# Mutations at the interface of a nanobody designed against holo-[acyl-carrier-protein] synthase

The starting design is a nanobody modelled against a largely helical surface of holo-[acyl-carrier-protein] synthase from Lactococcus lactis subsp. cremoris.

Target: MVFGTGVDNVELSRIQKALTRSERFVEQVLTTMELEKYNNFQSTARKTEFLAGRWAAKEAFSKAYGTGFGKALGMHDLEIKNDELGKPYFSKHPFEGQVHLSISHSNLEAVAFVVLEKN

Starting nanobody: QLQLVETGGGLVKPGGSLRLSCVVSGFDLDDYFLAWVRQAPGKELEWVSSILPILGTTYYEDSVKGRFTISTDNAKNTLYLQMSSLKPEDTAVYYCARHDLSSFTFDYWGQGTQVTVSS

Folding the sequences together gives this model.
Amino acid sequence: MVFGTGVDNVELSRIQKALTRSERFVEQVLTTMELEKYNNFQSTARKTEFLAGRWAAKEAFSKAYGTGFGKALGMHDLEIKNDELGKPYFSKHPFEGQVHLSISHSNLEAVAFVVLEKN
Amino acid sequence: QLQLVETGGGLVKPGGSLRLSCVVSGFDLDDYFLAWVRQAPGKELEWVSSILPILGTTYYEDSVKGRFTISTDNAKNTLYLQMSSLKPEDTAVYYCARHDLSSFTFDYWGQGTQVTVSS
Repeated sequence: MVFGTGVDNVELSRIQKALTRSERFVEQVLTTMELEKYNNFQSTARKTEFLAGRWAAKEAFSKAYGTGFGKALGMHDLEIKNDELGKPYFSKHPFEGQVHLSISHSNLEAVAFVVLEKN
Repeated sequence: QLQLVETGGGLVKPGGSLRLSCVVSGFDLDDYFLAWVRQAPGKELEWVSSILPILGTTYYEDSVKGRFTISTDNAKNTLYLQMSSLKPEDTAVYYCARHDLSSFTFDYWGQGTQVTVSS
């Protein structure tokens, strides 16, 4: 049974601007494990794309969960890893059920879609 | 010195409008979520609205959507809440508050400003 769905998109240029204006932004969005992966990228473009994807995924989750980040859910309550095939998934989340995630990028935006499924 | 100072409260008739201001000092608006939280007489604190200024993302409690607008002016280090179509149930002390993106916890609060909606 579908509990909720969420979609979010974010412009890469907005993420890039945030990176130049705030020393704390990336650390507040990314968990320690995600930050390690972020720091291993060689280019600013790849770093921006990665951060935008994680932001959109976490926003999409918050919409599907029904709380938003300004209410009862922090960015570090959510963590995303990639499986052996390179597919992203939430490795840490508060939902009691299955969480489905898809992330896509263009040269302008990152988009994420989340489905929360109860047993 | 970290400070958040609310102004703009007052007495207004039902259907009226008010704009609350929160002047902040000691931190950069772009580094945090900023929120309005209210407490009606005899009630628990209720989250009203949040903004993430660095991305321009806004969030609203369902009961105020379409009536209240949260915004910031970084040049003035000021958070605003434009309230319209006010109802008696909007009567409360309104606080501005700060929290970071990583957690849900508010770490600094203003002193509050009283809004009274009455005939």

Numbering is sequential along each chain. The binder's CDR2 places L52, I54 and L55 on a hydrophobic patch around target I15, A18, F25 and W55. CDR1 makes polar contacts with target R21, S22, R24 and Q28, while CDR3 pairs with the backbone of target M75 and H76. Framework W47 and E61 meet target K71.

All structures are computed, and each effect on binding reflects a structure prediction model's assessment of the interface rather than a measurement. Each step mutates the baseline, the best design so far, and its mutations are dropped unless stated otherwise.

## 1. D31H and T57M

Binder D31 hydrogen bonds to target S22 and Q28, while T57 only grazes target W55 and E59. The mutant comes out far behind in the prediction. It has no reliable pose, so contacts cannot show which mutation is responsible.

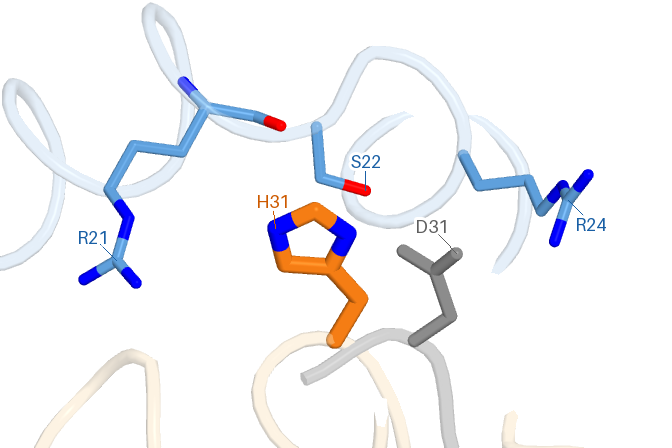
D31H near target R21, S22 and R24, with the old side chain gray, the new one orange and target residues blue. Throughout, dashed lines are the polar contacts of just the one model drawn; some don't hold up in repeat predictions, and the text doesn't count them.

## 2. D31H and T57R

Histidine again replaces the aspartate bonded to target S22, now with arginine at the lightly engaged position 57. Predicted binding is about unchanged. H31 rests on target R21 and S22, and R57 forms a salt bridge with target D8, but contacts with target F69 and G70 disappear. Alongside H31, arginine thus fares much better than methionine, perhaps because it suits the acidic surroundings.

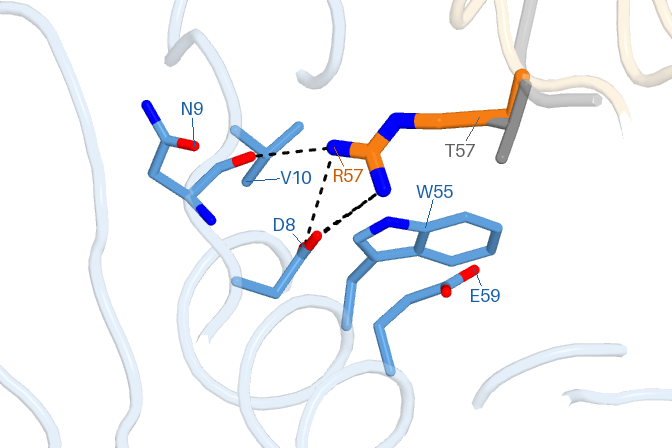
T57R among target D8, N9, W55 and E59.

## 3. L52D and F104I

Binder L52 lies against target W55, and F104 against target K71 and A72. This pair is predicted to bind far worse and cannot be placed with confidence. Burying a carboxylate beside tryptophan is a plausible cost, though neither mutation is tested alone.

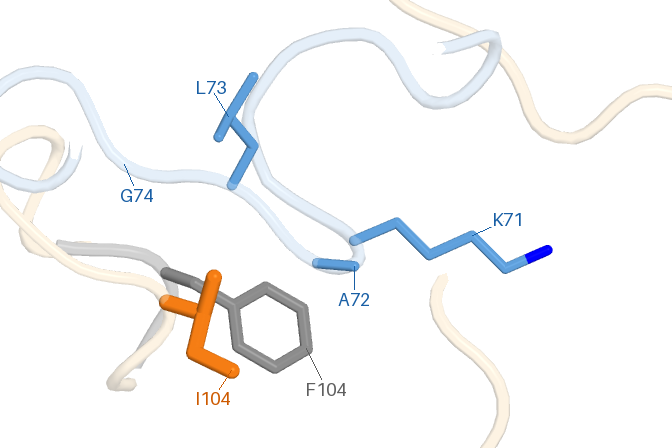
F104I beside target K71, A72 and L73.

## 4. D30W, Y32D and L55W

Binder D30 pairs with target R21, Y32 hydrogen bonds to target R24, and L55 nestles among target R14, I15, F25 and W55. The design falls far behind in the prediction, with no dependable pose. Tryptophan may be too bulky at binder position 55, but the CDR1 changes could also be responsible.

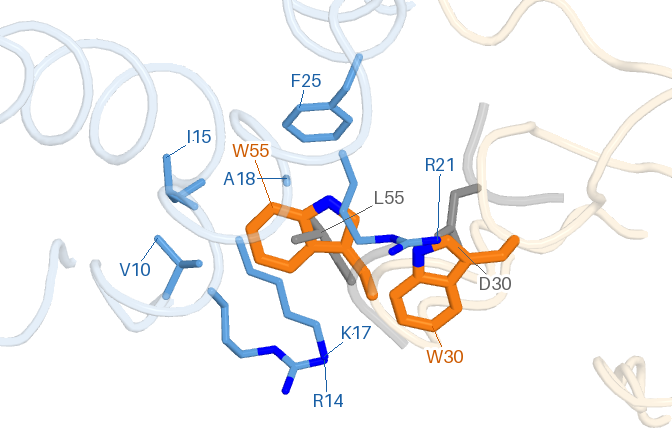
L55W and D30W with target R14, I15, R21 and F25.

## 5. S103I and F104V

Binder S103 brushes target G74, and F104 covers target K71 and A72. The result is about level with the baseline in the prediction. I103 finds no lasting partner, while V104 touches target A72 and L73. The ring at binder position 104 therefore seems dispensable.

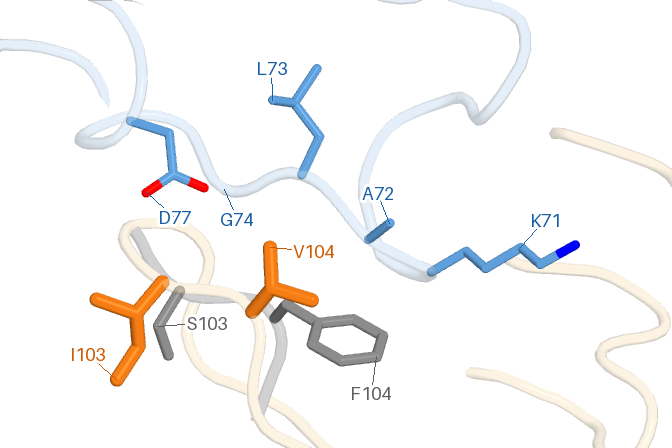
F104V and S103I along target K71, A72, L73 and G74.

## 6. Y32N and L52P

Binder Y32 both lies against and hydrogen bonds to target R24, and L52 contacts target W55. The mutant is predicted to bind worse. P52 still reaches the tryptophan, but N32 keeps only the hydrogen bond, and binder R98 now sits close to target R24. Lost packing and charge repulsion may both contribute.

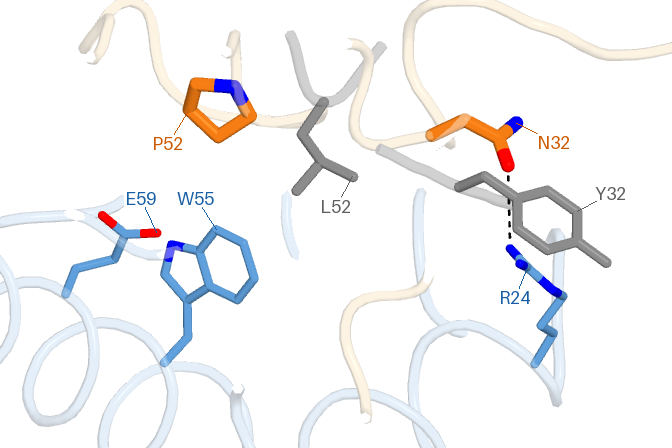
Y32N and L52P with target R24, W55 and E59.

## 7. D31E and L101Y

Binder D31 bonds to target S22 and Q28, while L101 contacts target F25, Q28 and M75. The prediction shows little change. E31 shifts to target R24, and Y101 reproduces the leucine's contacts. The hydrogen bonds at position 101 use its backbone, which may explain why another sizeable side chain is tolerated.

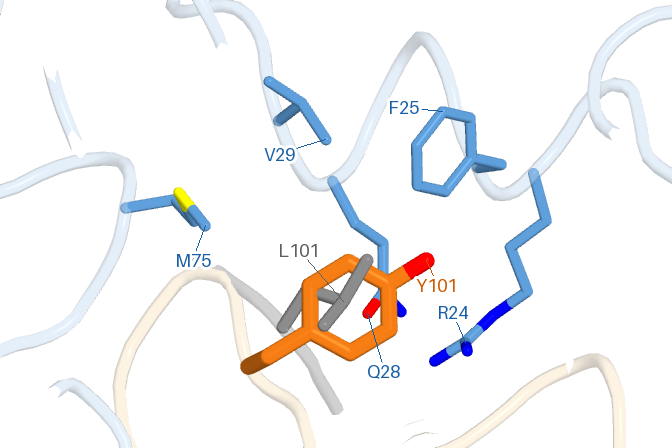
L101Y among target F25, Q28 and M75.

## 8. D30I and I54L

Binder D30 forms a salt bridge with target R21, and I54 sits on target A18, S22 and F25. The design is predicted to bind about as well as the baseline. L54 occupies much the same patch, while I30 hardly reaches the arginine. Binder D28 takes over the salt bridge, possibly compensating.

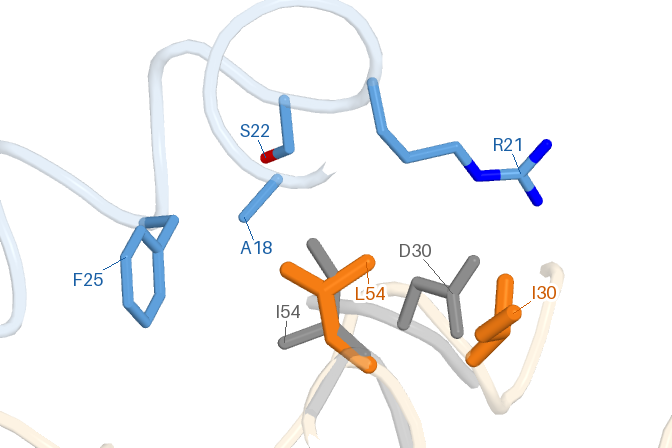
I54L and D30I beside target A18, R21, S22 and F25.

## 9. D31E, L55N and H99V

Binder D31 bonds to target S22, L55 fills the hydrophobic patch, and H99 skims target F69. Together the mutations come out far behind in the prediction, and no trustworthy pose emerges. Since D31E is tolerated in step 7, a polar amide in the patch is a likelier cause, although H99V cannot be excluded.

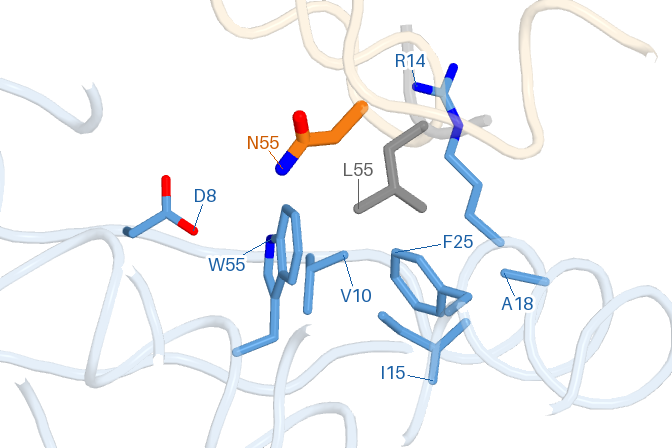
L55N amid target R14, I15, F25 and W55.

## 10. L52F and F104G

Binder L52 touches only target W55, while F104 leans on target K71 and A72. This design is predicted to bind far better and becomes the baseline. F52 spans target F25, Q28 and W55, and binder F33 and T57 gain packing against target M75 and W55, respectively. G104 makes no persistent contact. The larger ring at position 52 probably fills the aromatic patch more completely, though glycine may also help by letting CDR3 relax.

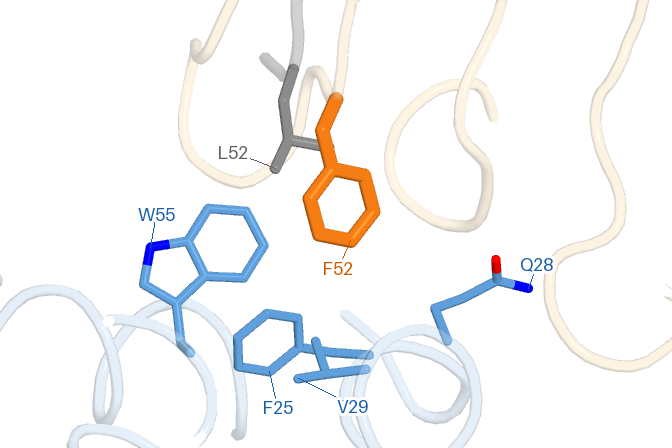
L52F with target F25, Q28, V29 and W55.

## 11. F33L, L55M and T57S

Binder F33 now contacts target M75, L55 lies on target I15, F25 and W55, and T57 shares that tryptophan. The mutant comes out ahead in the prediction, and all three mutations are carried forward. M55 keeps the leucine's contacts and adds packing against target R14. S57 adds a hydrogen bond to target E59, while L33 touches the target only lightly. Methionine's flexibility and the new polar bond are both plausible contributors.

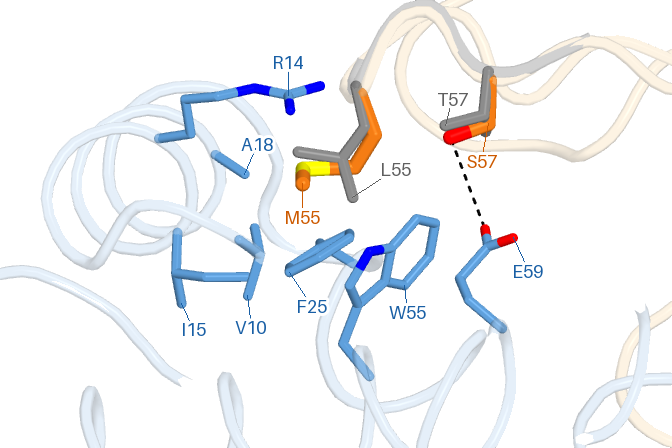
L55M and T57S among target R14, I15, F25, W55 and E59.

## 12. S50R and L101N

Binder S50 hydrogen bonds to the backbone of target F69, and L101 rests against target E27, Q28 and H76. Predicted binding is far worse. R50 keeps the backbone bond, but N101 contacts only target Q28. Binder Y59 loses target E59, and E61 loses its salt bridge to target K71, suggesting that the mutations disturb the neighbouring polar contacts.

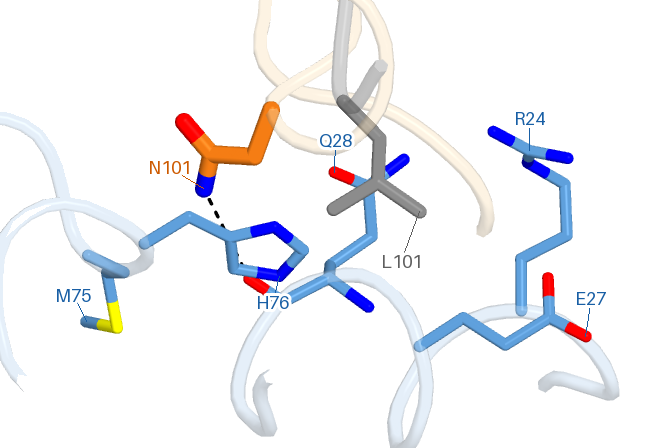
L101N near target E27, Q28, M75 and H76.

## 13. L33V, S50R and F52M

Binder L33 is loosely engaged, S50 bonds to target F69, and F52 presses on target Q28 and W55. The combination lands far behind in the prediction. The nanobody shifts, V33 and R50 have no stable partners, and M52 retains only the tryptophan. Losing the ring may matter, as may crowding by arginine, which also appears in step 12.

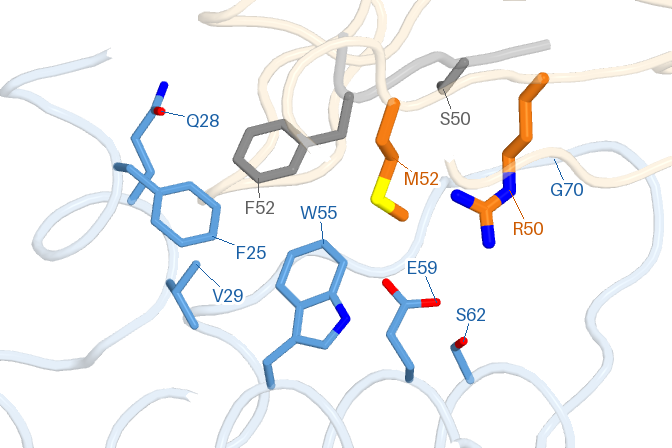
F52M and S50R with target Q28, W55, E59 and G70.

## 14. D31L, L33N and I54V

Binder D31 engages target S22 and R24, L33 grazes target Q28, F69 and G70, and I54 covers target A18, R21, S22 and F25. The mutant is predicted to bind worse. L31 loses the bond to target S22, N33 has no steady partner, and V54 no longer reaches target R21 or F25. The cost may be spread over several small losses.

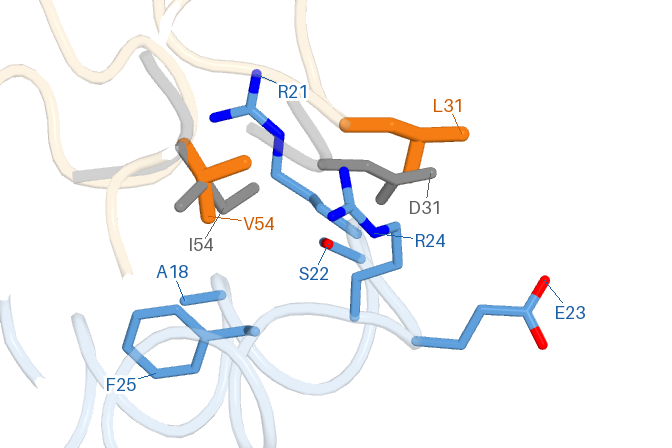
I54V and D31L beside target A18, R21, S22, R24 and F25.

## 15. L33Y, F52S and M55I

Binder L33 makes only glancing contacts, whereas F52 and M55 both press on target W55, with M55 also reaching target R14, I15 and F25. The prediction puts this design far behind. In an altered pose, Y33 bonds to target E59, S52 is almost disengaged, and I55 exchanges target I15 and F25 for V10. Poorer filling of the hydrophobic patch is a likely reason.

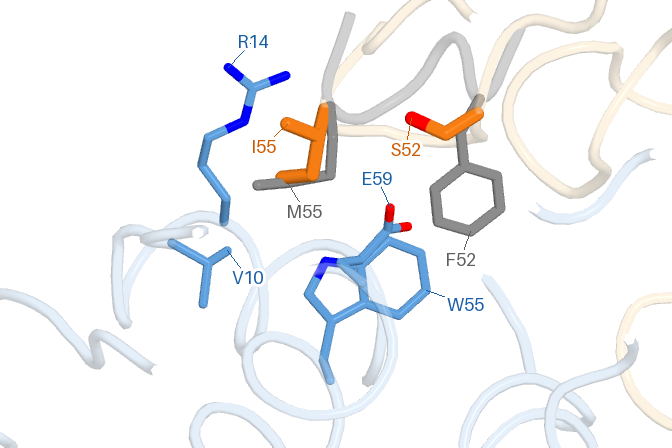
M55I and F52S near target V10, R14, W55 and E59, with the old binder superimposed on the new pose.

## 16. M55V and Y59W

Binder M55 reaches across target R14, I15, F25 and W55, while Y59 hydrogen bonds to target E59 and lies along target G68 and F69. The pair is predicted to bind far worse. V55 stops packing against target R14 and I15, and binder W59 gains contact with target W55 but lacks the hydrogen bond. Valine seems too short, and the tyrosine hydroxyl may also be missed.

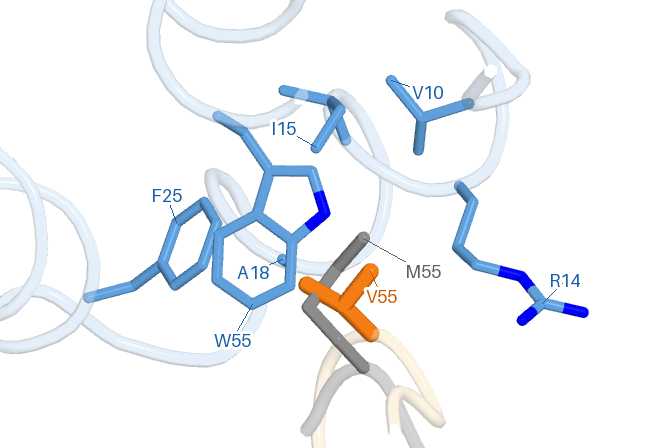
M55V amid target R14, I15, F25 and W55.

## 17. P53V and I54P

Binder P53 has no regular target contact, while I54 lies on target A18, R21, S22 and F25. Moving the proline along by one position comes out ahead in the prediction, giving a new baseline. The V53 backbone bonds to target R21, P54 sits on target S22 and F25, and binder D31 gains bonds to the backbone of target E23 and R24. The reshaped loop may seat CDR1 more closely.

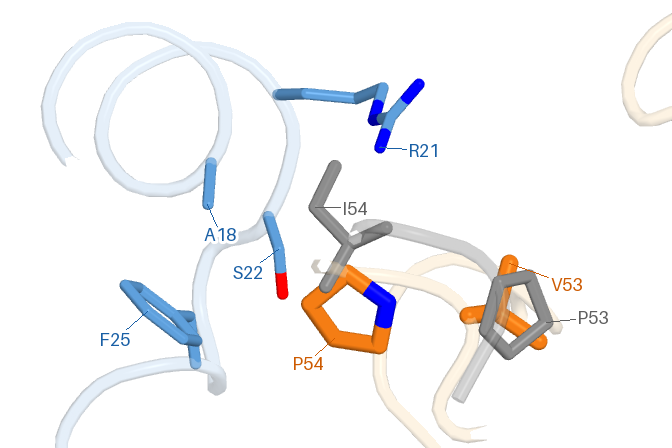
I54P and P53V with target A18, R21, S22 and F25.

## 18. D31N and M55Q

Binder D31 bonds to target S22 and the backbone of E23 and R24, and M55 occupies the hydrophobic patch. Predicted binding becomes far worse. N31 keeps the serine bond but loses those to the neighbouring backbone, and Q55 contacts only target W55. Both replacements roughly preserve size, which points to chemistry: asparagine lacks the carboxylate, and glutamine is costly to bury.

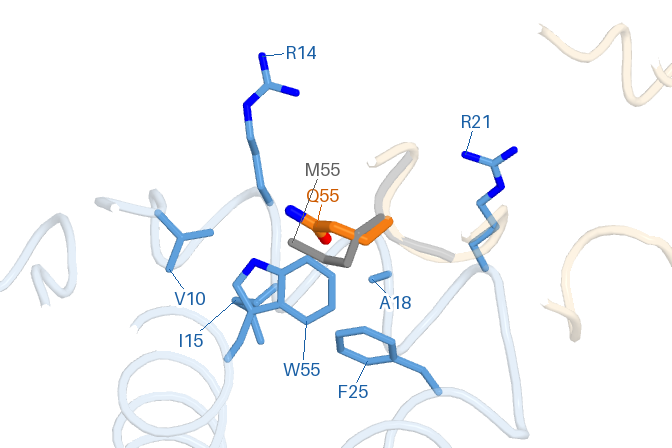
M55Q among target R14, I15, F25 and W55.

## The final design and what the predictions favor

The best design comes from step 17 and is predicted to bind far better than the start, with a confidently modelled interface. It carries F33L, L52F, P53V, I54P, L55M, T57S and F104G.

Final nanobody: QLQLVETGGGLVKPGGSLRLSCVVSGFDLDDYLLAWVRQAPGKELEWVSSIFVPMGSTYYEDSVKGRFTISTDNAKNTLYLQMSSLKPEDTAVYYCARHDLSSGTFDYWGQGTQVTVSS

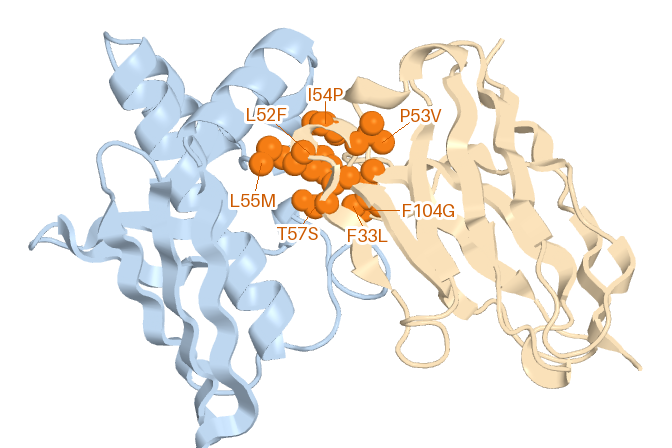
The final complex, with the target pale blue, the binder pale orange and side chains that differ from the start as orange spheres.

Because mutations come in groups, individual preferences remain inferences. The predictions chiefly favor a CDR2 that fills the patch around target I15, F25 and W55, with an aromatic ring at binder position 52 and a flexible hydrophobic chain, such as methionine, at 55. Valine followed by proline suits positions 53 and 54.

Around this core, they favor polar anchors: binder D31 and Y32 facing target S22 to R24, a small S50 at the backbone of target F69, hydroxyls at 57 and 59 for target E59, and E61 opposite target K71. Binder position 101 appears to suit a sizeable side chain against target Q28, whereas 104 needs none.

The predictions disfavor designs with polar, very bulky or beta-branched residues at binder position 55, arginine at 50, or a nonaromatic replacement for F52.